# A helical minibinder against an actinomycete Nudix hydrolase domain

The target is a Nudix hydrolase domain-containing protein from Actinomycetes, possibly one domain of a longer chain. Nudix hydrolases typically cleave nucleoside diphosphates that are linked to another group.

Target sequence: MSGTTTPRAGSTPRHSVSVAGAVTDSAGRFLVIRRADSGAWELPGGVLELAETPEAGVWREVWEETGVEVEVGGLSGVYKNLARGIVALVFRCRPVGGALRVSEESSEVMWLTADEVRERVAEVFAVRLFDAVRDGVVVRSHDGWAFVDGS

The binder is an 84-residue minibinder built from helices.

Starting sequence: GLSPEARRDLEMFRVMLRYYARMLEARGYSPEEAVRIAFQEFVEINRARIRRLRGNPARQRRKLAGLRALARELGFDPALVEER

A model of the two together, with the target as the first chain:
Amino acid sequence: MSGTTTPRAGSTPRHSVSVAGAVTDSAGRFLVIRRADSGAWELPGGVLELAETPEAGVWREVWEETGVEVEVGGLSGVYKNLARGIVALVFRCRPVGGALRVSEESSEVMWLTADEVRERVAEVFAVRLFDAVRDGVVVRSHDGWAFVDGS
Amino acid sequence: GLSPEARRDLEMFRVMLRYYARMLEARGYSPEEAVRIAFQEFVEINRARIRRLRGNPARQRRKLAGLRALARELGFDPALVEER
């Protein structure tokens, strides 16, 4: 009897999906947060919940973490962290209201110029902001530290 | 009775719910239906997020208090917020 039901090695892979907003103001500045737990500068964003669309999740995370209300535009890039199995969806956003506010997750919230982003934000996150000001959609992979070939 | 922290949570939740409800209205739902559907979806989202705070029970209780207050404000049964 050649037919077997024995599972192959391992179970179906599981990925976490996150969403983030690349929020750019009319002066070309970028909205960033400083994570309270790590001190890292990142885009506002977080886990995409099962019951929400990606665009709604982006709006929610930006509002929660920064106090900024946004208009959510198109997808600008997909970024996979190979080390952690996280697929991040980044959307272009424009501010339309609200006021900067810190949260329990974000110890600092500010608008940075492109030069300030290059100075303060780790490359694996900074590139996502720069991708968003160009046309098109990119797909990039990284290991947590550096982008891999074909990114 | 809400603590200052739970009042801030309530205010944030109110803005989020209005945003979700406005999206539903734009798709043709009546304002009453939009609020009801948005609240059901909002509770589901926040149950999952609060569950991930299980290492911080005080923060979980504060978030739940804010959600219960939102339910009352909208005329819904606060028990709908409870984890199963």

The site on the target poses a mixed chemical problem. One helix offers two large aromatic residues, W59 and W63, but surrounds them with charge: E55, E61 and E64 are acidic and R60 is basic. Beside the helix, a loop carries E49, A51 and E52, and further loops add R101, E104 and E105. A binder therefore has to cover greasy aromatic surface and answer a good deal of negative charge, without pushing its own positive charges too hard against R60.

The starting design meets the tryptophans mainly with helix 1, through M12, V15, M16 and Y19. Helix 2 reaches the E49–E52 loop with I45, R49 and R52, and helix 3 sends R59 and R62 toward E104 and E105. Every structure and every binding outcome described here comes from computation; none has been measured in a laboratory.

## 1. Y19R + I45L

This design makes two edits to the starting design, Y19R in helix 1 and I45L in helix 2. It is predicted to bind much more weakly, so the starting design remains the best design so far. Before the edits, Y19 lies against the target's W59, and I45 sits among E49, A51 and E52. Afterward the model finds no dependable placement for the binder, so there are no new contacts to compare. Arginine gives up the aromatic ring that faces W59, which may hurt, but the two edits came together and the blame cannot be divided.

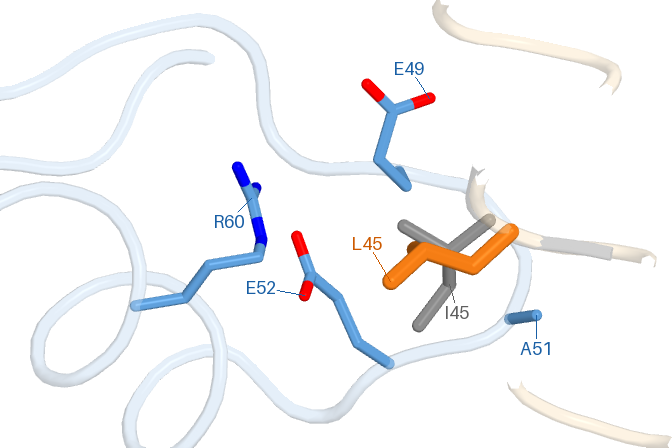
Close-up of I45L, with the old side chain in gray, the new one in orange and target residues E49, A51, E52 and R60 in blue. Dashes in these pictures mark polar contacts in a single prediction; a bond that most other predictions lack is treated as absent in the text.

## 2. V15P

The edit V15P changes a helix 1 residue that faces the target's tryptophans. The calculation favors it, and the edited design becomes the best design so far. V15 touches both W59 and W63, whereas P15 keeps only the contact with W63. Proline is often a poor fit inside a helix, and here it also touches less of the target, so the contacts do not explain the predicted gain.

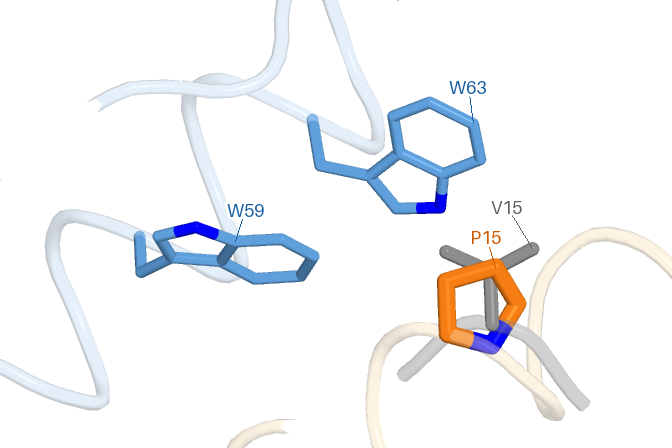
Close-up of V15P with target residues W59 and W63.

## 3. P15R

Here the edit is P15R, at the same helix 1 position. It is strongly disfavored by the calculation, and P15 stays. On paper the arginine gains plenty: it reaches W59 as well as W63, and it forms a salt bridge with the target's E69. Elsewhere, the hydrogen bond from the backbone of the binder's M12 to W63 disappears. The new salt bridge evidently does not make up for whatever is lost, though the contacts alone do not show what weighs most.

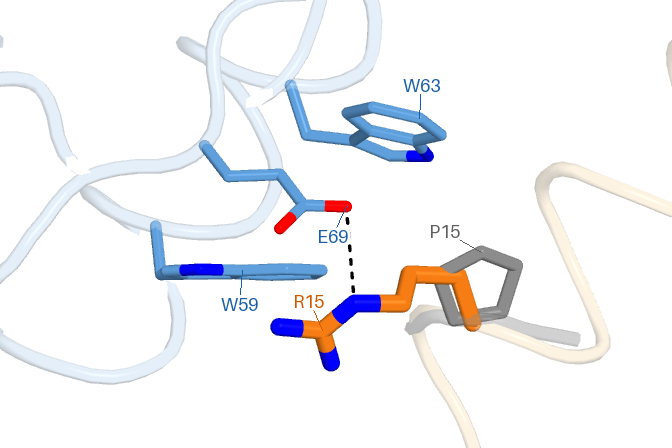
Close-up of P15R with target residues W59, W63 and E69.

## 4. P15L

The edit P15L puts a greasy, flexible side chain where proline meets W63. The design is predicted to bind much more weakly than the best design so far, which is kept. No trustworthy arrangement of the leucine against the target emerges, so its contacts cannot be read. Leucine is hydrophobic and would seem at home beside a tryptophan, so greasiness alone does not appear to be enough at this position. The reason remains open.

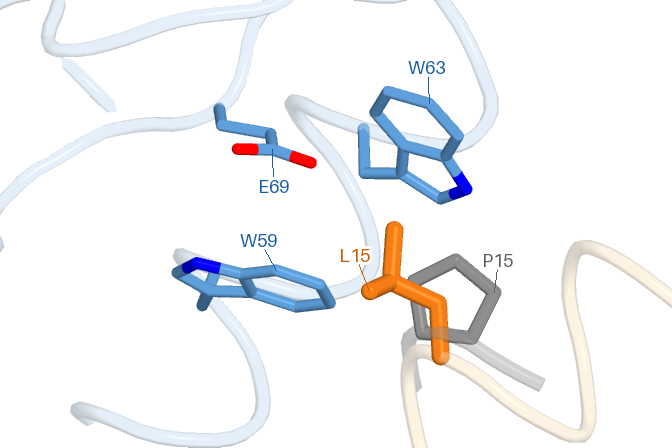
Close-up of P15L with target residues W59, W63 and E69.

## 5. E41K

This design carries E41K, a reversal of charge in helix 2. The predicted binding is essentially unchanged, and the best design so far keeps E41. The residue sits at the edge of the interface, where the glutamate makes only marginal contact with the target's A51. The lysine does the same. Since A51 has no charged side chain, swapping a negative group for a positive one probably gives it little new to interact with.

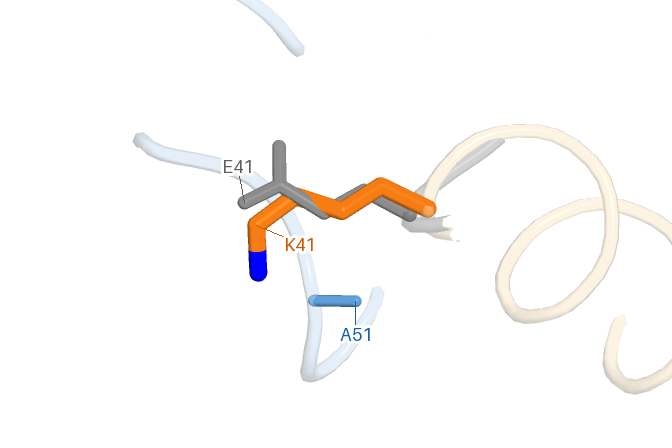
Close-up of E41K with target residue A51.

## 6. R49L

The edit R49L replaces a helix 2 arginine with a neutral, greasy leucine. The calculation disfavors it heavily, and R49 is retained. In the best design so far, R49 lies against the target's E49 and R60 and forms salt bridges with E49 and E64, despite the nearby positive charge of R60. With leucine, the binder has no reliable modelled placement. Leucine cannot pair with the acids, and losing that charge is a likely reason for the large predicted drop.

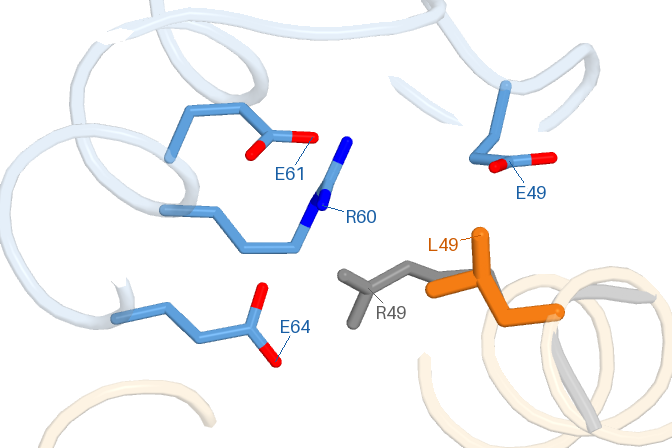
Close-up of R49L, with the variant laid onto the earlier design's pose, and target residues E49, R60, E61 and E64.

## 7. E41Q

The edit E41Q returns to the rim position in helix 2, this time removing the charge while keeping a similar shape. The design is predicted to bind more tightly and becomes the best design so far, now with P15 and Q41. The glutamate only grazes A51, whereas the glutamine side chain forms a hydrogen bond with the backbone of A51. That added polar contact is a plausible source of the gain, and it is one that lysine does not make here.

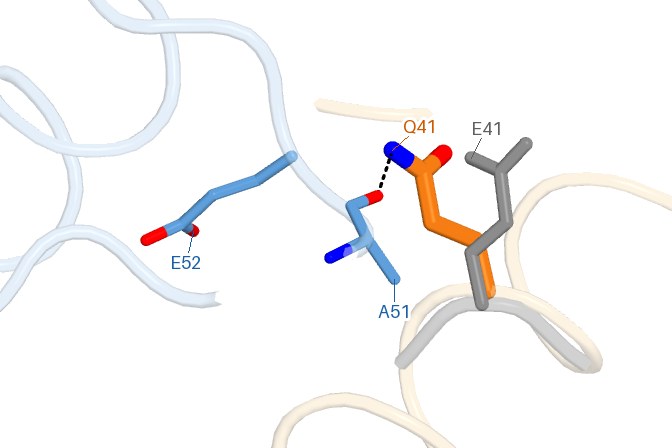
Close-up of E41Q with target residues A51 and E52.

## 8. A21R

A21R places a long, charged side chain in helix 1. It makes no real difference to the predicted binding, so A21 stays in the best design so far. Neither the alanine nor the arginine has a lasting contact with the target. The simplest inference is that this position lies outside the working interface, where even a large change in size and charge finds nothing to meet.

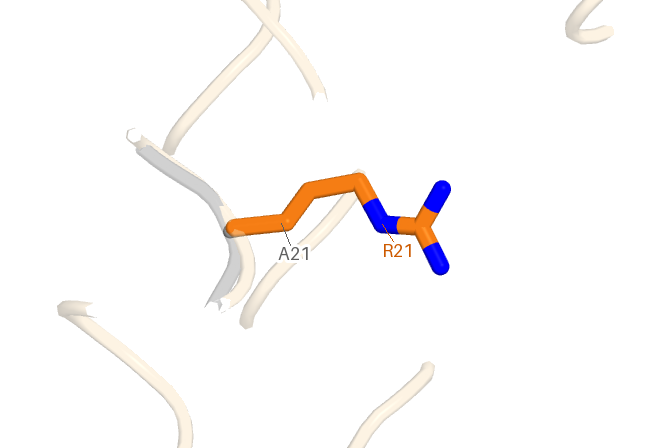
Close-up of A21R, where no target residue is close enough to be drawn.

## 9. E44K

In this design the edit is E44K, another charge reversal in helix 2. It comes out about level with the best design so far, which is left as it was. Both the glutamate and the lysine make only slight contact with the target's A51. In helix 1, the binder's Y20 loses its contact with A56, yet the overall prediction hardly moves. As with E41K, the small uncharged A51 probably offers little for either charge to work with.

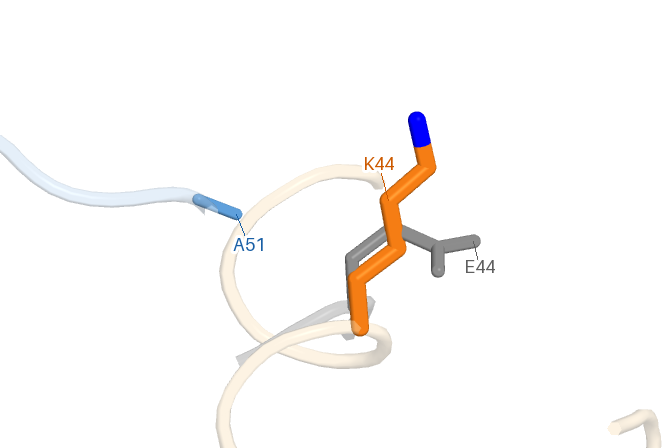
Close-up of E44K with target residue A51.

## 10. N46Q + G66A

Two edits arrive together: N46Q in helix 2 and G66A in helix 3. The pair is favored by the calculation, and both edits are carried into the best design so far. N46 has no stable contact with the target, while Q46, one carbon longer, just reaches R60. Position 66 touches nothing on the target before or after. Alanine generally suits a helix better than glycine, so G66A might steady the binder itself, but nothing here separates its share from that of N46Q.

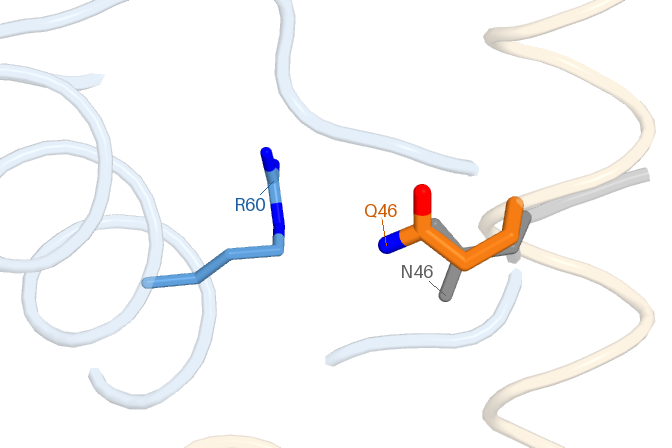
Close-up of N46Q with target residue R60.

## 11. R49N

The edit R49N swaps the helix 2 arginine for a short, neutral, polar residue. The design is predicted to bind far more weakly, and R49 remains. In the current best design so far, R49 touches E49 and R60 and forms salt bridges with E61 and E64. N49 makes only faint contact with E49, R60 and E64. Asparagine is polar but has neither the charge nor the length of arginine, which probably explains why it cannot replace those salt bridges.

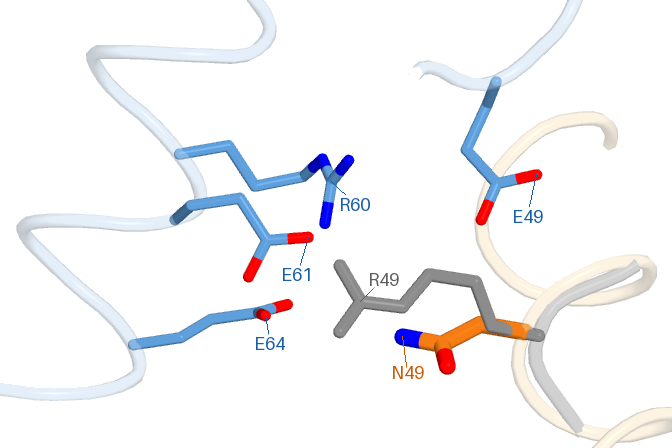
Close-up of R49N with target residues E49, R60, E61 and E64.

## 12. I45K

The edit I45K introduces a positive charge in helix 2, close to the acidic loop. It fares far worse in the calculation, and I45 is kept. The isoleucine sits snugly against E49, A51 and E52, but the lysine makes only a glancing contact with A51 and pairs with neither acid. Neighboring contacts go too: Y20 loses its hydrogen bond to E52 and its contact with A56, and E44 leaves A51. M16 gains W59, and R18 gains a salt bridge with E69, but these do not compensate. A charged chain seems a poor substitute for a compact greasy one here.

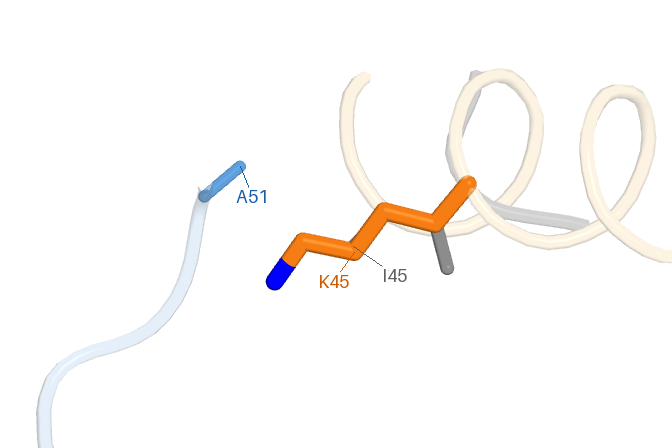
Close-up of I45K, with the old binder laid onto the new pose, and target residue A51.

## 13. P15F

P15F sets an aromatic ring in helix 1, opposite the target's tryptophans. The result is roughly a tie with the best design so far, and P15 stays. Phenylalanine touches W59, W63 and E69, where proline touches only W63. Around it, M16 gains W59 but loses E64, M23 gains A56, and the M12 backbone gives up its hydrogen bond to W63. Gains and losses seem to cancel. That same hydrogen bond is also lost with P15R, so its loss alone is unlikely to account for that design's much poorer prediction.

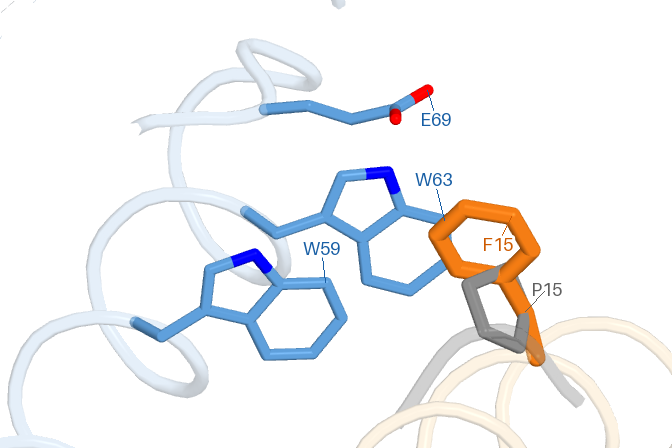
Close-up of P15F with target residues W59, W63 and E69.

## 14. R52Q

The edit R52Q removes a positive charge from helix 2 while keeping a fairly long polar side chain. The design is predicted to bind more weakly, and R52 is retained. The arginine forms a salt bridge with the target's E49, while the glutamine only brushes against it. Glutamine is neutral and cannot form a salt bridge, so the loss of charge pairing is the likely cause.

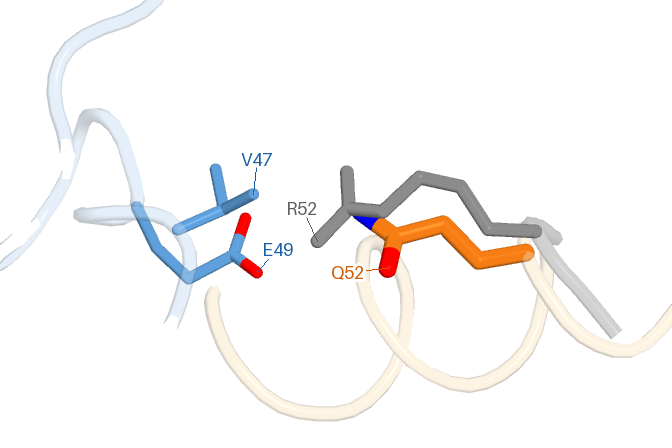
Close-up of R52Q with target residues V47 and E49.

## 15. R49E

With R49E, the helix 2 arginine becomes a glutamate, reversing its charge. The calculation disfavors this by a wide margin, and the best design so far is unchanged. R49 has salt bridges with E61 and E64 and a like-charged neighbor in R60. E49 of the binder turns this around: it pairs with R60 but now sits close to three target acids, E49, E61 and E64. M16 also gains a contact with W59. Repulsion from the acids probably outweighs the single new salt bridge.

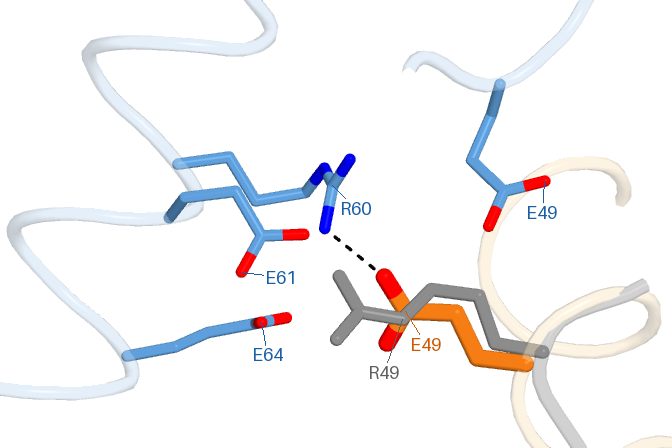
Close-up of R49E with target residues E49, R60, E61 and E64.

## 16. Y19L

The edit Y19L removes an aromatic ring from helix 1 but keeps the position greasy. It is predicted to weaken binding, so Y19 stays. The contacts barely register the change: tyrosine and leucine both lie against the target's A56 and W59, and M23 even gains a contact with A56. The ring of tyrosine may simply be a better partner for the aromatic W59 than leucine's branched chain, though the contact pattern does not prove it.

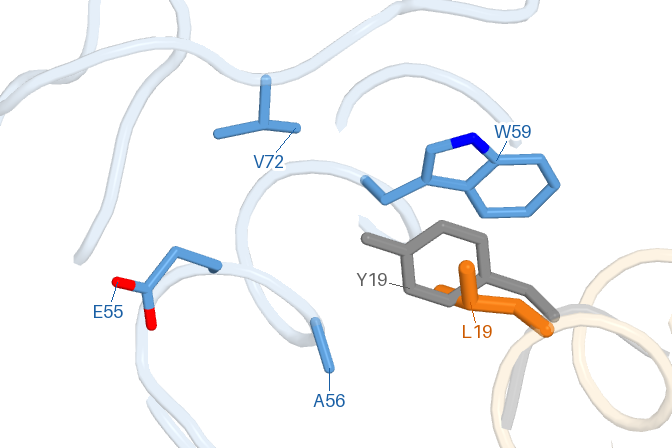
Close-up of Y19L with target residues E55, A56, W59 and V72.

## 17. I45M + R59S

This design combines I45M in helix 2 with R59S in helix 3. Together they are predicted to bind more weakly than the best design so far, which keeps both original residues. M45 holds on to E49 and picks up R60 but leaves A51 and E52. S59 only skims E104, whereas R59 forms salt bridges with E104 and E105. Nearby, E44 loses A51, and R49 loses its contact with R60 and its salt bridge with E61, while M23 gains A56. Serine's lack of charge is a likely handicap beside two acids, but the pair does not show how much each edit costs.

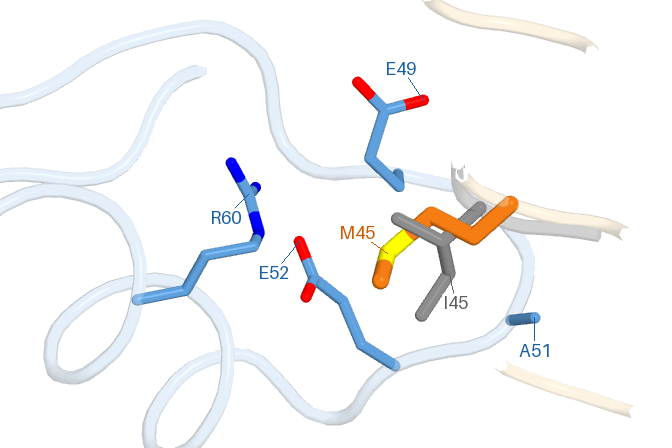
Close-up of I45M with target residues E49, A51, E52 and R60.

## 18. I45L

I45L is tested here on its own, replacing one greasy residue in helix 2 with another of the same size. It is disfavored by the calculation, and I45 remains. Leucine keeps the contact with E49 but loses A51 and E52. Y20 again loses both its hydrogen bond to E52 and its contact with A56, and E44 leaves A51, while M16 gains W59. The different branching of leucine seems to fit this stretch of loop less well, even though its greasiness is similar.

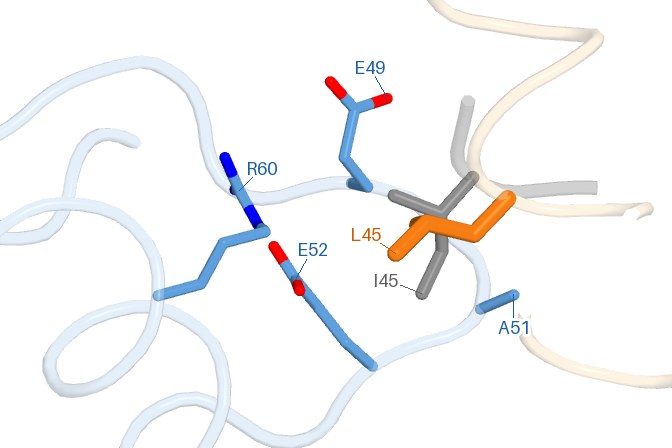
Close-up of I45L with target residues E49, A51, E52 and R60.

## The overall best design

The overall best is the design that emerged from N46Q + G66A. It differs from the starting design by V15P, E41Q, N46Q and G66A, and is predicted to bind far more tightly than that starting point.

Final sequence: GLSPEARRDLEMFRPMLRYYARMLEARGYSPEEAVRIAFQQFVEIQRARIRRLRGNPARQRRKLAALRALARELGFDPALVEER

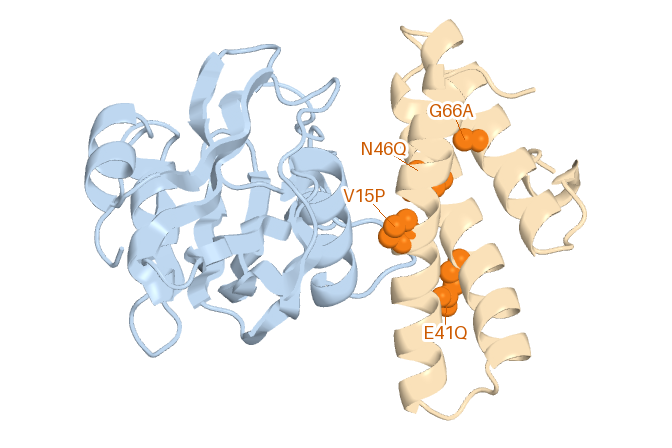
The whole final complex, with the target in pale blue, the binder in pale orange and the side chains that differ from the start as orange spheres.

## What this target wants from a binder

The predictions favor a binder that covers the tryptophans with helix 1 and answers the acids with arginines from helices 2 and 3. The clearest requirement is arginine at position 49, near E49, E61 and E64: leucine, asparagine and glutamate all fare far worse there. Position 52 also favors arginine, facing E49, over neutral glutamine. R59 and R62 meet the acids E104 and E105 in the same spirit, but R59 was changed only alongside I45M, and R62 was never changed.

Position 45 favors isoleucine against the E49–E52 loop. Leucine alone is worse and lysine far worse; methionine also did poorly, though only together with R59S. Position 19 favors tyrosine beside W59 and A56 over leucine, while arginine there was tried only in a failing pair.

Position 15 is harder to read. Proline is favored over valine, phenylalanine does about as well as proline, and leucine and arginine do much worse, a pattern that neither size nor greasiness explains. At the rim, glutamine at position 41 is favored for its hydrogen bond to the backbone of A51, while charge reversals at 41 and 44 change little. N46Q and G66A help as a pair, with their separate shares unknown.

What to avoid, on these predictions, is removing arginines that face the acids, placing a negative charge among them, or putting a charge where I45 sits. A new salt bridge is no guarantee either: P15R gains one with E69 and still does far worse.